# Reading a nanobody interface through its substitutions

The target is an OmpA-like domain-containing protein from Candidatus Thiomargarita nelsonii.

Target sequence: MALTLQPGTERQLEALVAVLINLPNLTVEIHGHTDIQPFAGFSLVESKKRNKILSDKRAATVADALNSRGIDKTRLKIYGHGQEQPLIPVNSPDAWAKNRRVEIKVK

Starting nanobody, numbered sequentially along the chain: QVKLQESGGGLVQPGGSLRLSCASSVPNIKSYIMGWYRQAPGKQRELVAGIISFGITYYADSVKGRFTISRDDAKNTVFLQMNSLTTEDTAVYYCNAQLFDDGGSIEYWGQGTQVTVSS

Folding the sequences together gives this model.
């Protein structure tokens, strides 16, 4: 099962928590992504590194939210993909907004 | 207003060690990407080490095995332990805090602390 979470959508998070509590053998993979926008004042190489860290933090934030609601950390796996796996690979504000996302895979 | 204050820099001989501290006024350091960057004269600022929640840390290849980033959430402080220093580590070291929401990011920088490795 794979889900894409929008920021600030607590209802989706609570629904996921309910599923995970009822199915205690499931493990959750949390995949973070960024858009391709570089950071001002950094090289393209350094911008990619910062986007990788940002994607890990984005995933970790969702993981922290699940953990605070009772899901054990051993069930949570975090994967940051930086800017390297765009959902929509074009340079526009609408595409960037959709690429800034977290995808949840329940296994 | 967020303030980051670095300390612990100084002059050290090659092979020596220093421990940098970054005291932070952010209310919950765990919510931030905390990091150390450095900039040598004539060079671009580069990431040295970073830390986020879940025990995840990052290191530049040039410092792996020699430097360790850590965080004390109760003291709102980030540390950089620097061992086996070489002259190539000479730089101003900056503490950095990044907070992201969906509409953008907020980033804070300290004033920097000088590290000089010289015989």

All structures and outcomes here are computed predictions rather than laboratory measurements.

## 1. What does Phe100 to His do?

The binder's Phe100, in the CDR3 loop, rests against target Leu54.

Result: Predicted affinity rises, making this the best design so far. Histidine keeps that contact, and a backbone hydrogen bond to target Lys57 passes from binder Lys30 to Ser31. A smaller, more polar ring may suit this spot, though the contacts barely distinguish the two.

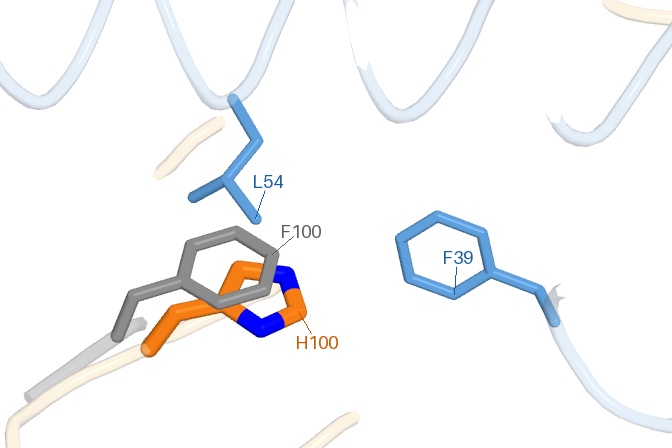
Phe100 to His beside target Phe39 and Leu54, with the old side chain gray, the new one orange and the target blue. These views use one predicted model apiece and draw its polar contacts as dashes; the text goes by what most predictions agree on, which may be fewer bonds.

## 2. What about Tyr32 to Arg with Phe54 to Pro?

In the binder, CDR1's Tyr32 grazes target Lys57, while CDR2's Phe54 lies against target Ala63, Lys73, Leu76 and Ile78.

Result: Predicted affinity is about the same, and neither substitution is kept. Arginine remains peripheral, proline makes no lasting contact, and binder Ser53 loses its hydrogen bond to target Asp64. Rearranged backbone hydrogen bonds to target Lys57 may compensate.

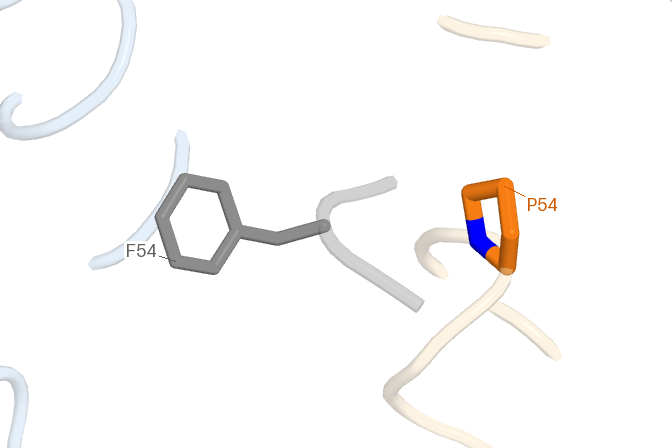
A close-up of Phe54 to Pro, with the two binders overlaid.

## 3. How do Phe54 to Ser and Tyr58 to Trp fare?

Binder Phe54 covers the patch around target Ile78. Tyr58, also in CDR2, touches target Ile53 and Asp56, hydrogen-bonding to the latter.

Result: Predicted affinity falls sharply, and the binder cannot be placed reliably. Serine offers little packing surface, and tryptophan is bulkier and lacks tyrosine's hydroxyl, but their effects cannot be separated.

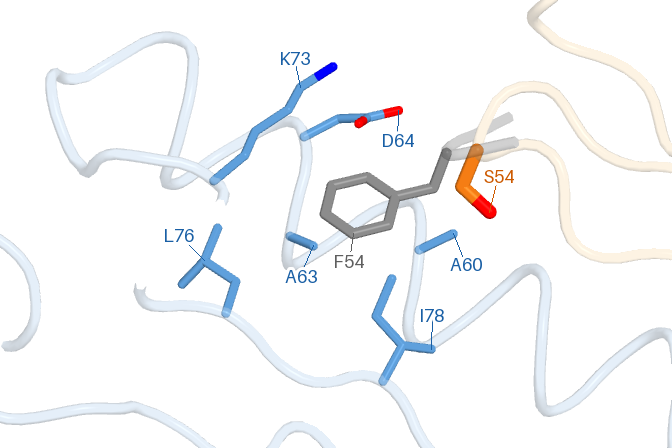
Phe54 to Ser near target Ala63, Lys73, Leu76 and Ile78.

## 4. What follows from Ile52 to Val and Ile56 to Arg?

Both sit in the binder's CDR2. Ile52 meets target Asp56 and Lys57, while Ile56 only brushes target Ile78.

Result: The pair is predicted to boost binding and joins the best design so far. Valine still touches target Lys57. Arginine forms a salt bridge with target Asp56, leans on Ile78 and hydrogen-bonds to its backbone. These additions plausibly outweigh repulsion from nearby target Lys52, although valine may contribute too.

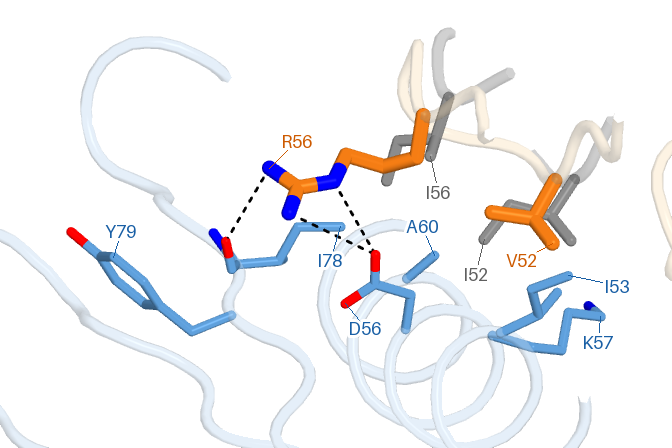
Ile52 to Val and Ile56 to Arg near target Asp56, Lys57 and Ile78.

## 5. What happens with Ile33 to Gln and Tyr58 to Ile?

The binder's Ile33, in CDR1, nestles against Ile53, Leu54 and Lys57 on a target helix. Binder Tyr58 also contacts that Ile53.

Result: Predicted affinity is far lower, with no dependable binding geometry. A polar amide may suit this greasy patch poorly, or losing the aromatic ring may be responsible.

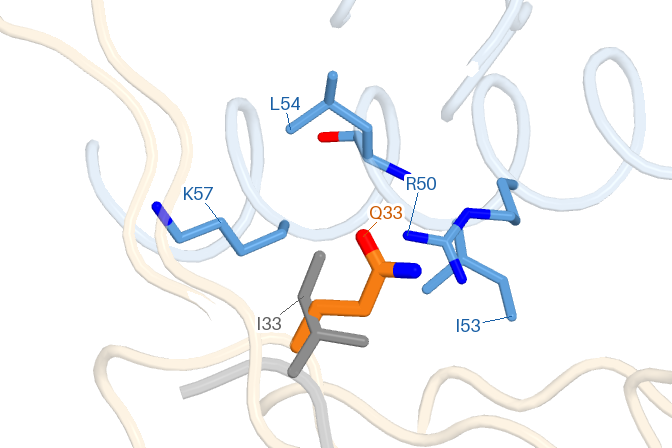
Ile33 to Gln beside target Ile53, Leu54 and Lys57.

## 6. What does Glu107 to Asp do?

Binder Glu107, in CDR3, forms a salt bridge with target Arg50.

Result: Predicted affinity holds roughly steady, so the substitution is set aside. The shorter acid still reaches the arginine, suggesting that either length serves.

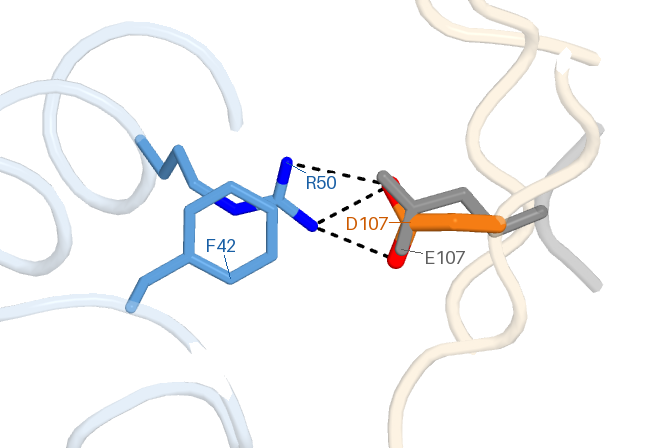
Glu107 to Asp near target Phe42 and Arg50.

## 7. How about Phe54 to Leu with Asp102 to Ala?

Binder Phe54 now spans target Ala60, Ala63, Lys73, Leu76 and Ile78. Asp102, in the binder's CDR3, touches target Pro7.

Result: This combination is predicted to diminish binding greatly. Leucine misses target Ala63 and Leu76, and alanine hardly reaches Pro7. Since proline gave up more packing at position 54 in trial 2 without a net cost, leucine's lost contacts are an incomplete explanation.

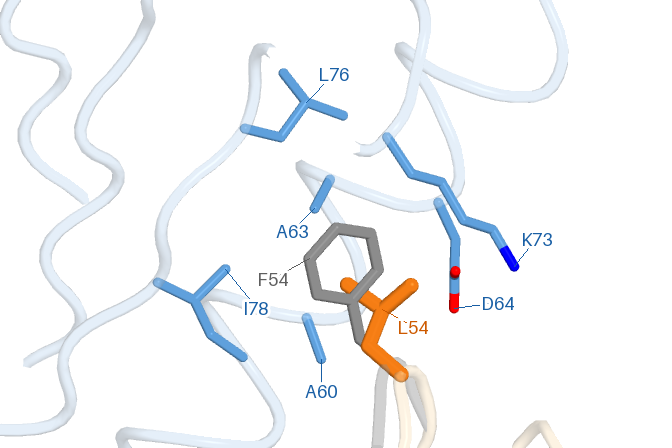
Phe54 to Leu among target Ala60, Ala63, Lys73, Leu76 and Ile78.

## 8. What comes of Ser53 to Gly, His100 to Phe and Glu107 to Asp?

Binder Ser53, in CDR2, hydrogen-bonds to target Asp64. His100 touches target Leu54, and Glu107 pairs with target Arg50.

Result: Predicted affinity falls. The CDR3 substitutions preserve their contacts, but glycine has no hydroxyl for the hydrogen bond. That loss and the reversal of trial 1 are likelier causes than aspartate, which was neutral alone.

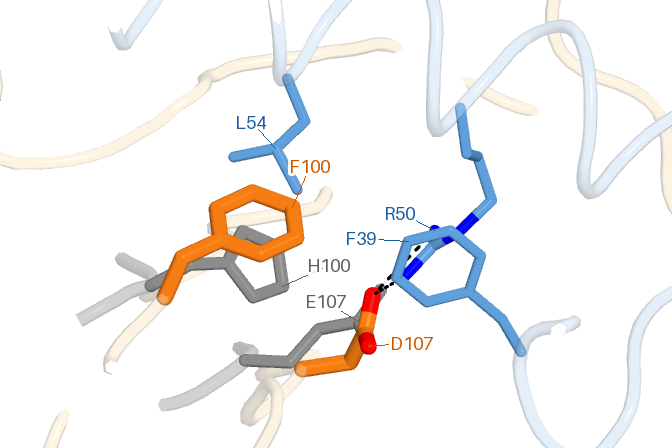
His100 to Phe and Glu107 to Asp near target Phe39, Arg50 and Leu54.

## 9. How do Gln98 to Phe and His100 to Phe fare?

In the binder's CDR3, Gln98 hydrogen-bonds to target Arg50 and His100 sits against target Leu54.

Result: Predicted affinity falls steeply, and the complex becomes uncertain. Phenylalanine cannot replace glutamine's hydrogen bond, which probably compounds the cost of giving up histidine.

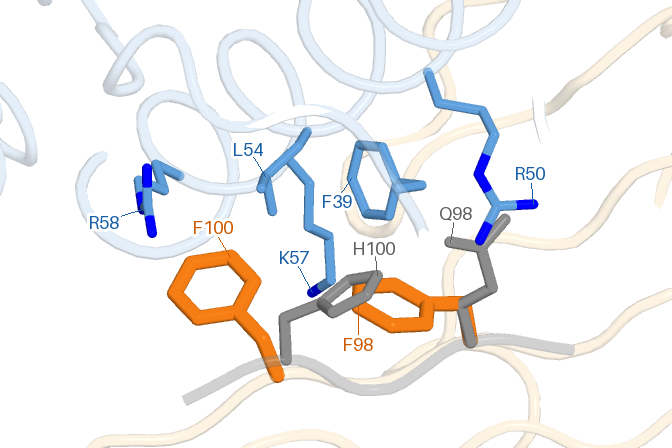
Gln98 to Phe and His100 to Phe, overlaid near target Arg50 and Leu54.

## 10. What about Val52 to Gln with Arg56 to Lys?

Binder Val52 touches target Lys57, while binder Arg56 engages target Asp56 and Ile78.

Result: Predicted affinity is much lower. Glutamine adds hydrogen bonds to the backbone of target Ile53 and Lys57, but lysine makes neither arginine's salt bridge nor its hydrogen bond, and packing thins elsewhere. Arginine's broad, forked tip may matter beyond its charge, or glutamine may crowd the helix.

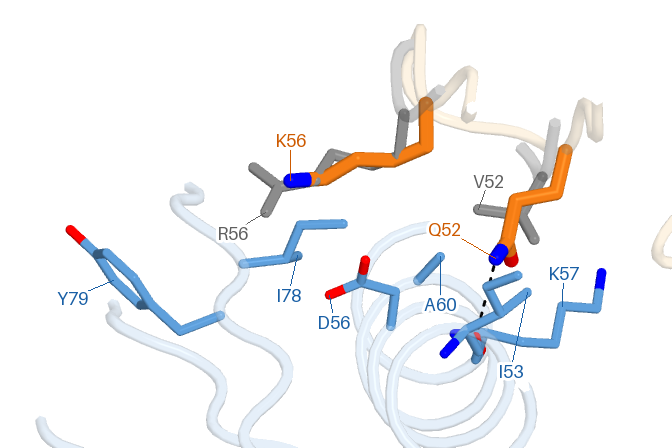
Val52 to Gln and Arg56 to Lys near target Ile53, Asp56, Lys57 and Ile78.

## 11. What follows from Tyr32 to Leu, Phe54 to Gln and Glu107 to Asp?

Binder Tyr32 skims target Lys57, Phe54 covers the patch around target Ala63 and Ile78, and Glu107 pairs with target Arg50.

Result: Predicted affinity is higher, and all three enter the best design so far. Glutamine keeps contact with target Ala60, Ala63 and Ile78 while hydrogen-bonding to Asp64 and Asn67, apparently suiting a patch that is partly polar. Leucine stays marginal. Aspartate retains the salt bridge and touches target Phe42, while binder His100 and Ser105 reach target Phe39. No single substitution can take the credit.

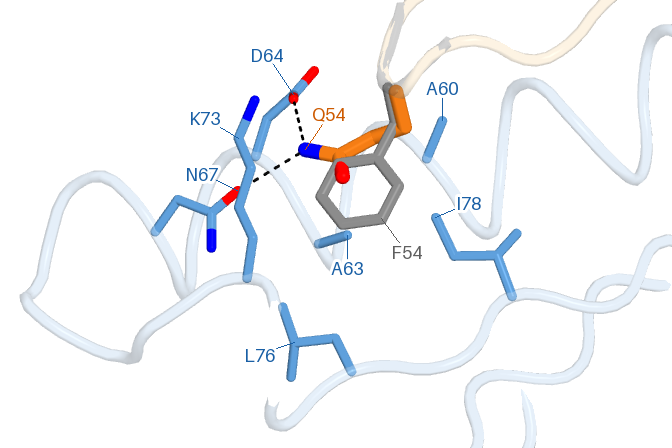
Phe54 to Gln among target Ala60, Ala63, Asp64, Asn67 and Ile78.

## 12. What does Val52 to Phe do?

Binder Val52 now lies against target Asp56 and Lys57.

Result: The substitution is predicted to diminish binding severely. The ring adds contact with target Ile53, but binder Ser53 loses its hydrogen bond to target Asp64, and binder Gln54 leaves target Ala60 and Ala63. The extra bulk probably displaces CDR2.

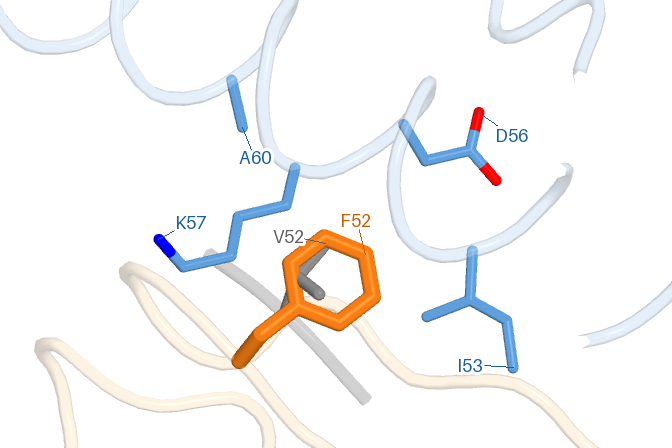
Val52 to Phe beside target Ile53, Asp56 and Lys57.

## 13. What happens with Asn96 to Tyr and Asp107 to Ser?

Binder Asn96, at the base of CDR3, only just reaches target Arg50. Binder Asp107 forms a salt bridge with that arginine and touches target Phe42.

Result: Predicted affinity falls a long way, and no trustworthy arrangement emerges. Serine removes the complementary charge, and tyrosine may crowd the same site.

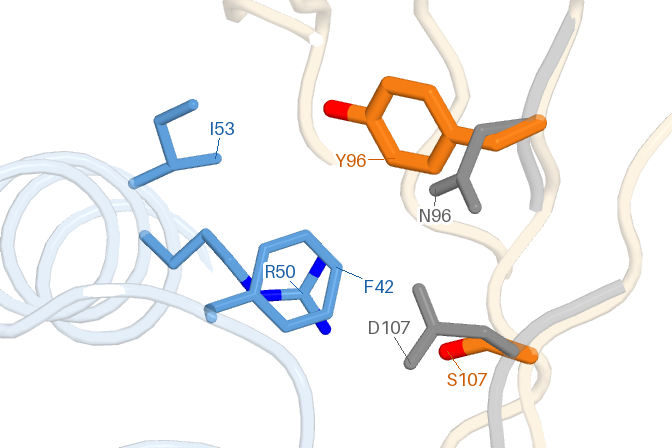
Asn96 to Tyr and Asp107 to Ser, overlaid near target Phe42 and Arg50.

## 14. How about Ser31 to Thr, Arg56 to Phe and His100 to Val?

Binder Ser31, in CDR1, grazes target Lys57. Arg56 pairs with target Asp56, and His100 touches target Phe39 and Leu54.

Result: Predicted affinity is far lower. The binder docks differently, with phenylalanine against the patch around target Ala63 and Ile78, and neither threonine nor valine holding a contact. Losing both the salt bridge and the histidine ring may unsettle the original orientation.

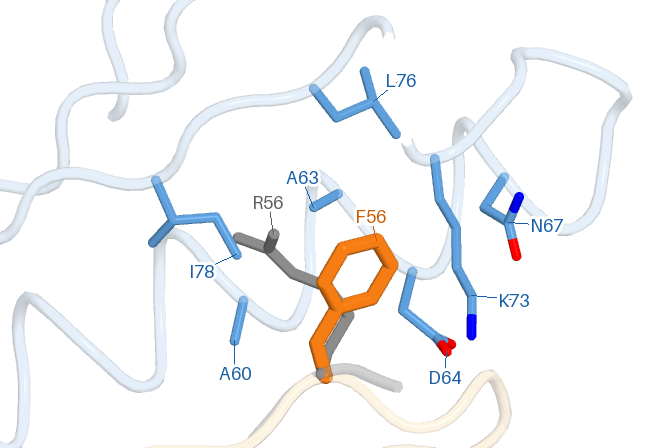
Arg56 to Phe, overlaid near target Ala63, Asp64, Asn67, Lys73 and Ile78.

## 15. What does Tyr58 to Glu do?

Binder Tyr58 rests on target Lys49 and Ile53.

Result: Predicted affinity falls dramatically, leaving the binder's placement in doubt. Despite nearby lysines, an acid is a poor replacement, perhaps because it sacrifices the ring's packing and brings negative charge near target Asp56.

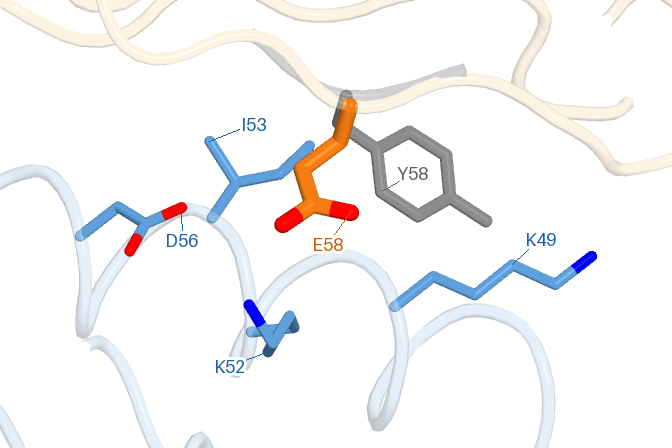
Tyr58 to Glu, overlaid near target Lys49, Lys52, Ile53 and Asp56.

## 16. What comes of Arg56 to Asn and His100 to Tyr?

Binder Arg56 reaches target Asp56 and Ile78, while His100 contacts target Phe39 and Leu54.

Result: Together they are predicted to diminish binding heavily. Asparagine has no stable partner, tyrosine keeps only target Leu54, and binder Ser53 loses its hydrogen bond. The missing salt bridge is a plausible cause, though the larger ring may contribute.

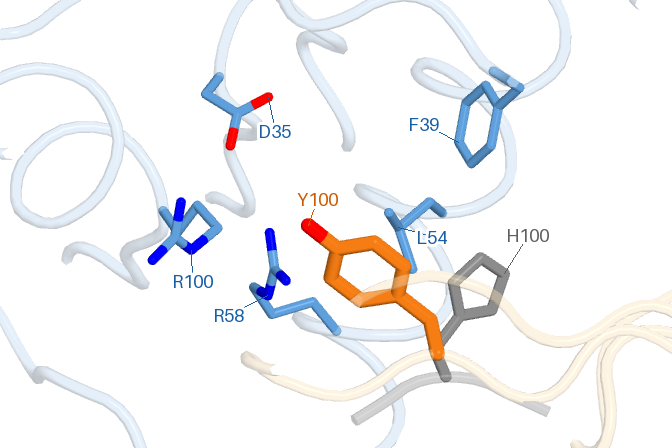
His100 to Tyr near target Phe39 and Leu54.

## What this target wants

The best design overall comes from trial 11, with a confidently modelled interface and much higher predicted affinity than the start. It carries Tyr32 to Leu, Ile52 to Val, Phe54 to Gln, Ile56 to Arg, Phe100 to His and Glu107 to Asp.

Final sequence: QVKLQESGGGLVQPGGSLRLSCASSVPNIKSLIMGWYRQAPGKQRELVAGIVSQGRTYYADSVKGRFTISRDDAKNTVFLQMNSLTTEDTAVYYCNAQLHDDGGSIDYWGQGTQVTVSS

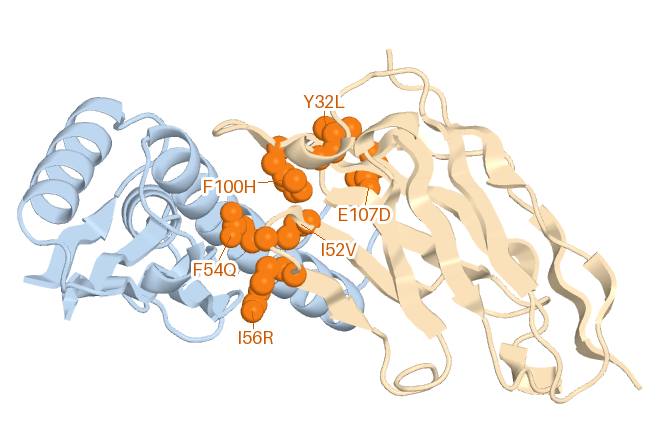
The final complex, with the target pale blue, the binder pale orange and the substituted side chains as orange spheres.

In CDR2, the predictions favor a compact hydrophobic residue at binder position 52, serine at 53 facing target Asp64, and glutamine at 54 to combine packing with hydrogen bonds. They also favor arginine at 56 opposite target Asp56, and tyrosine at 58 against target Lys49 and Ile53.

Elsewhere, they favor keeping binder Ile33 on the helix's hydrophobic patch and His100 against target Phe39 and Leu54. Target Arg50 is met by binder Gln98, framework Tyr37 and either acid at 107, while binder Tyr37 and Trp109 cover target Phe42.

The clearest things to avoid are a bulky ring at binder position 52, an acid at 58 and phenylalanine at 100. Replacing binder Arg56 or removing the partners of target Arg50 also accompanies lower predicted affinity, though only in combination with other substitutions.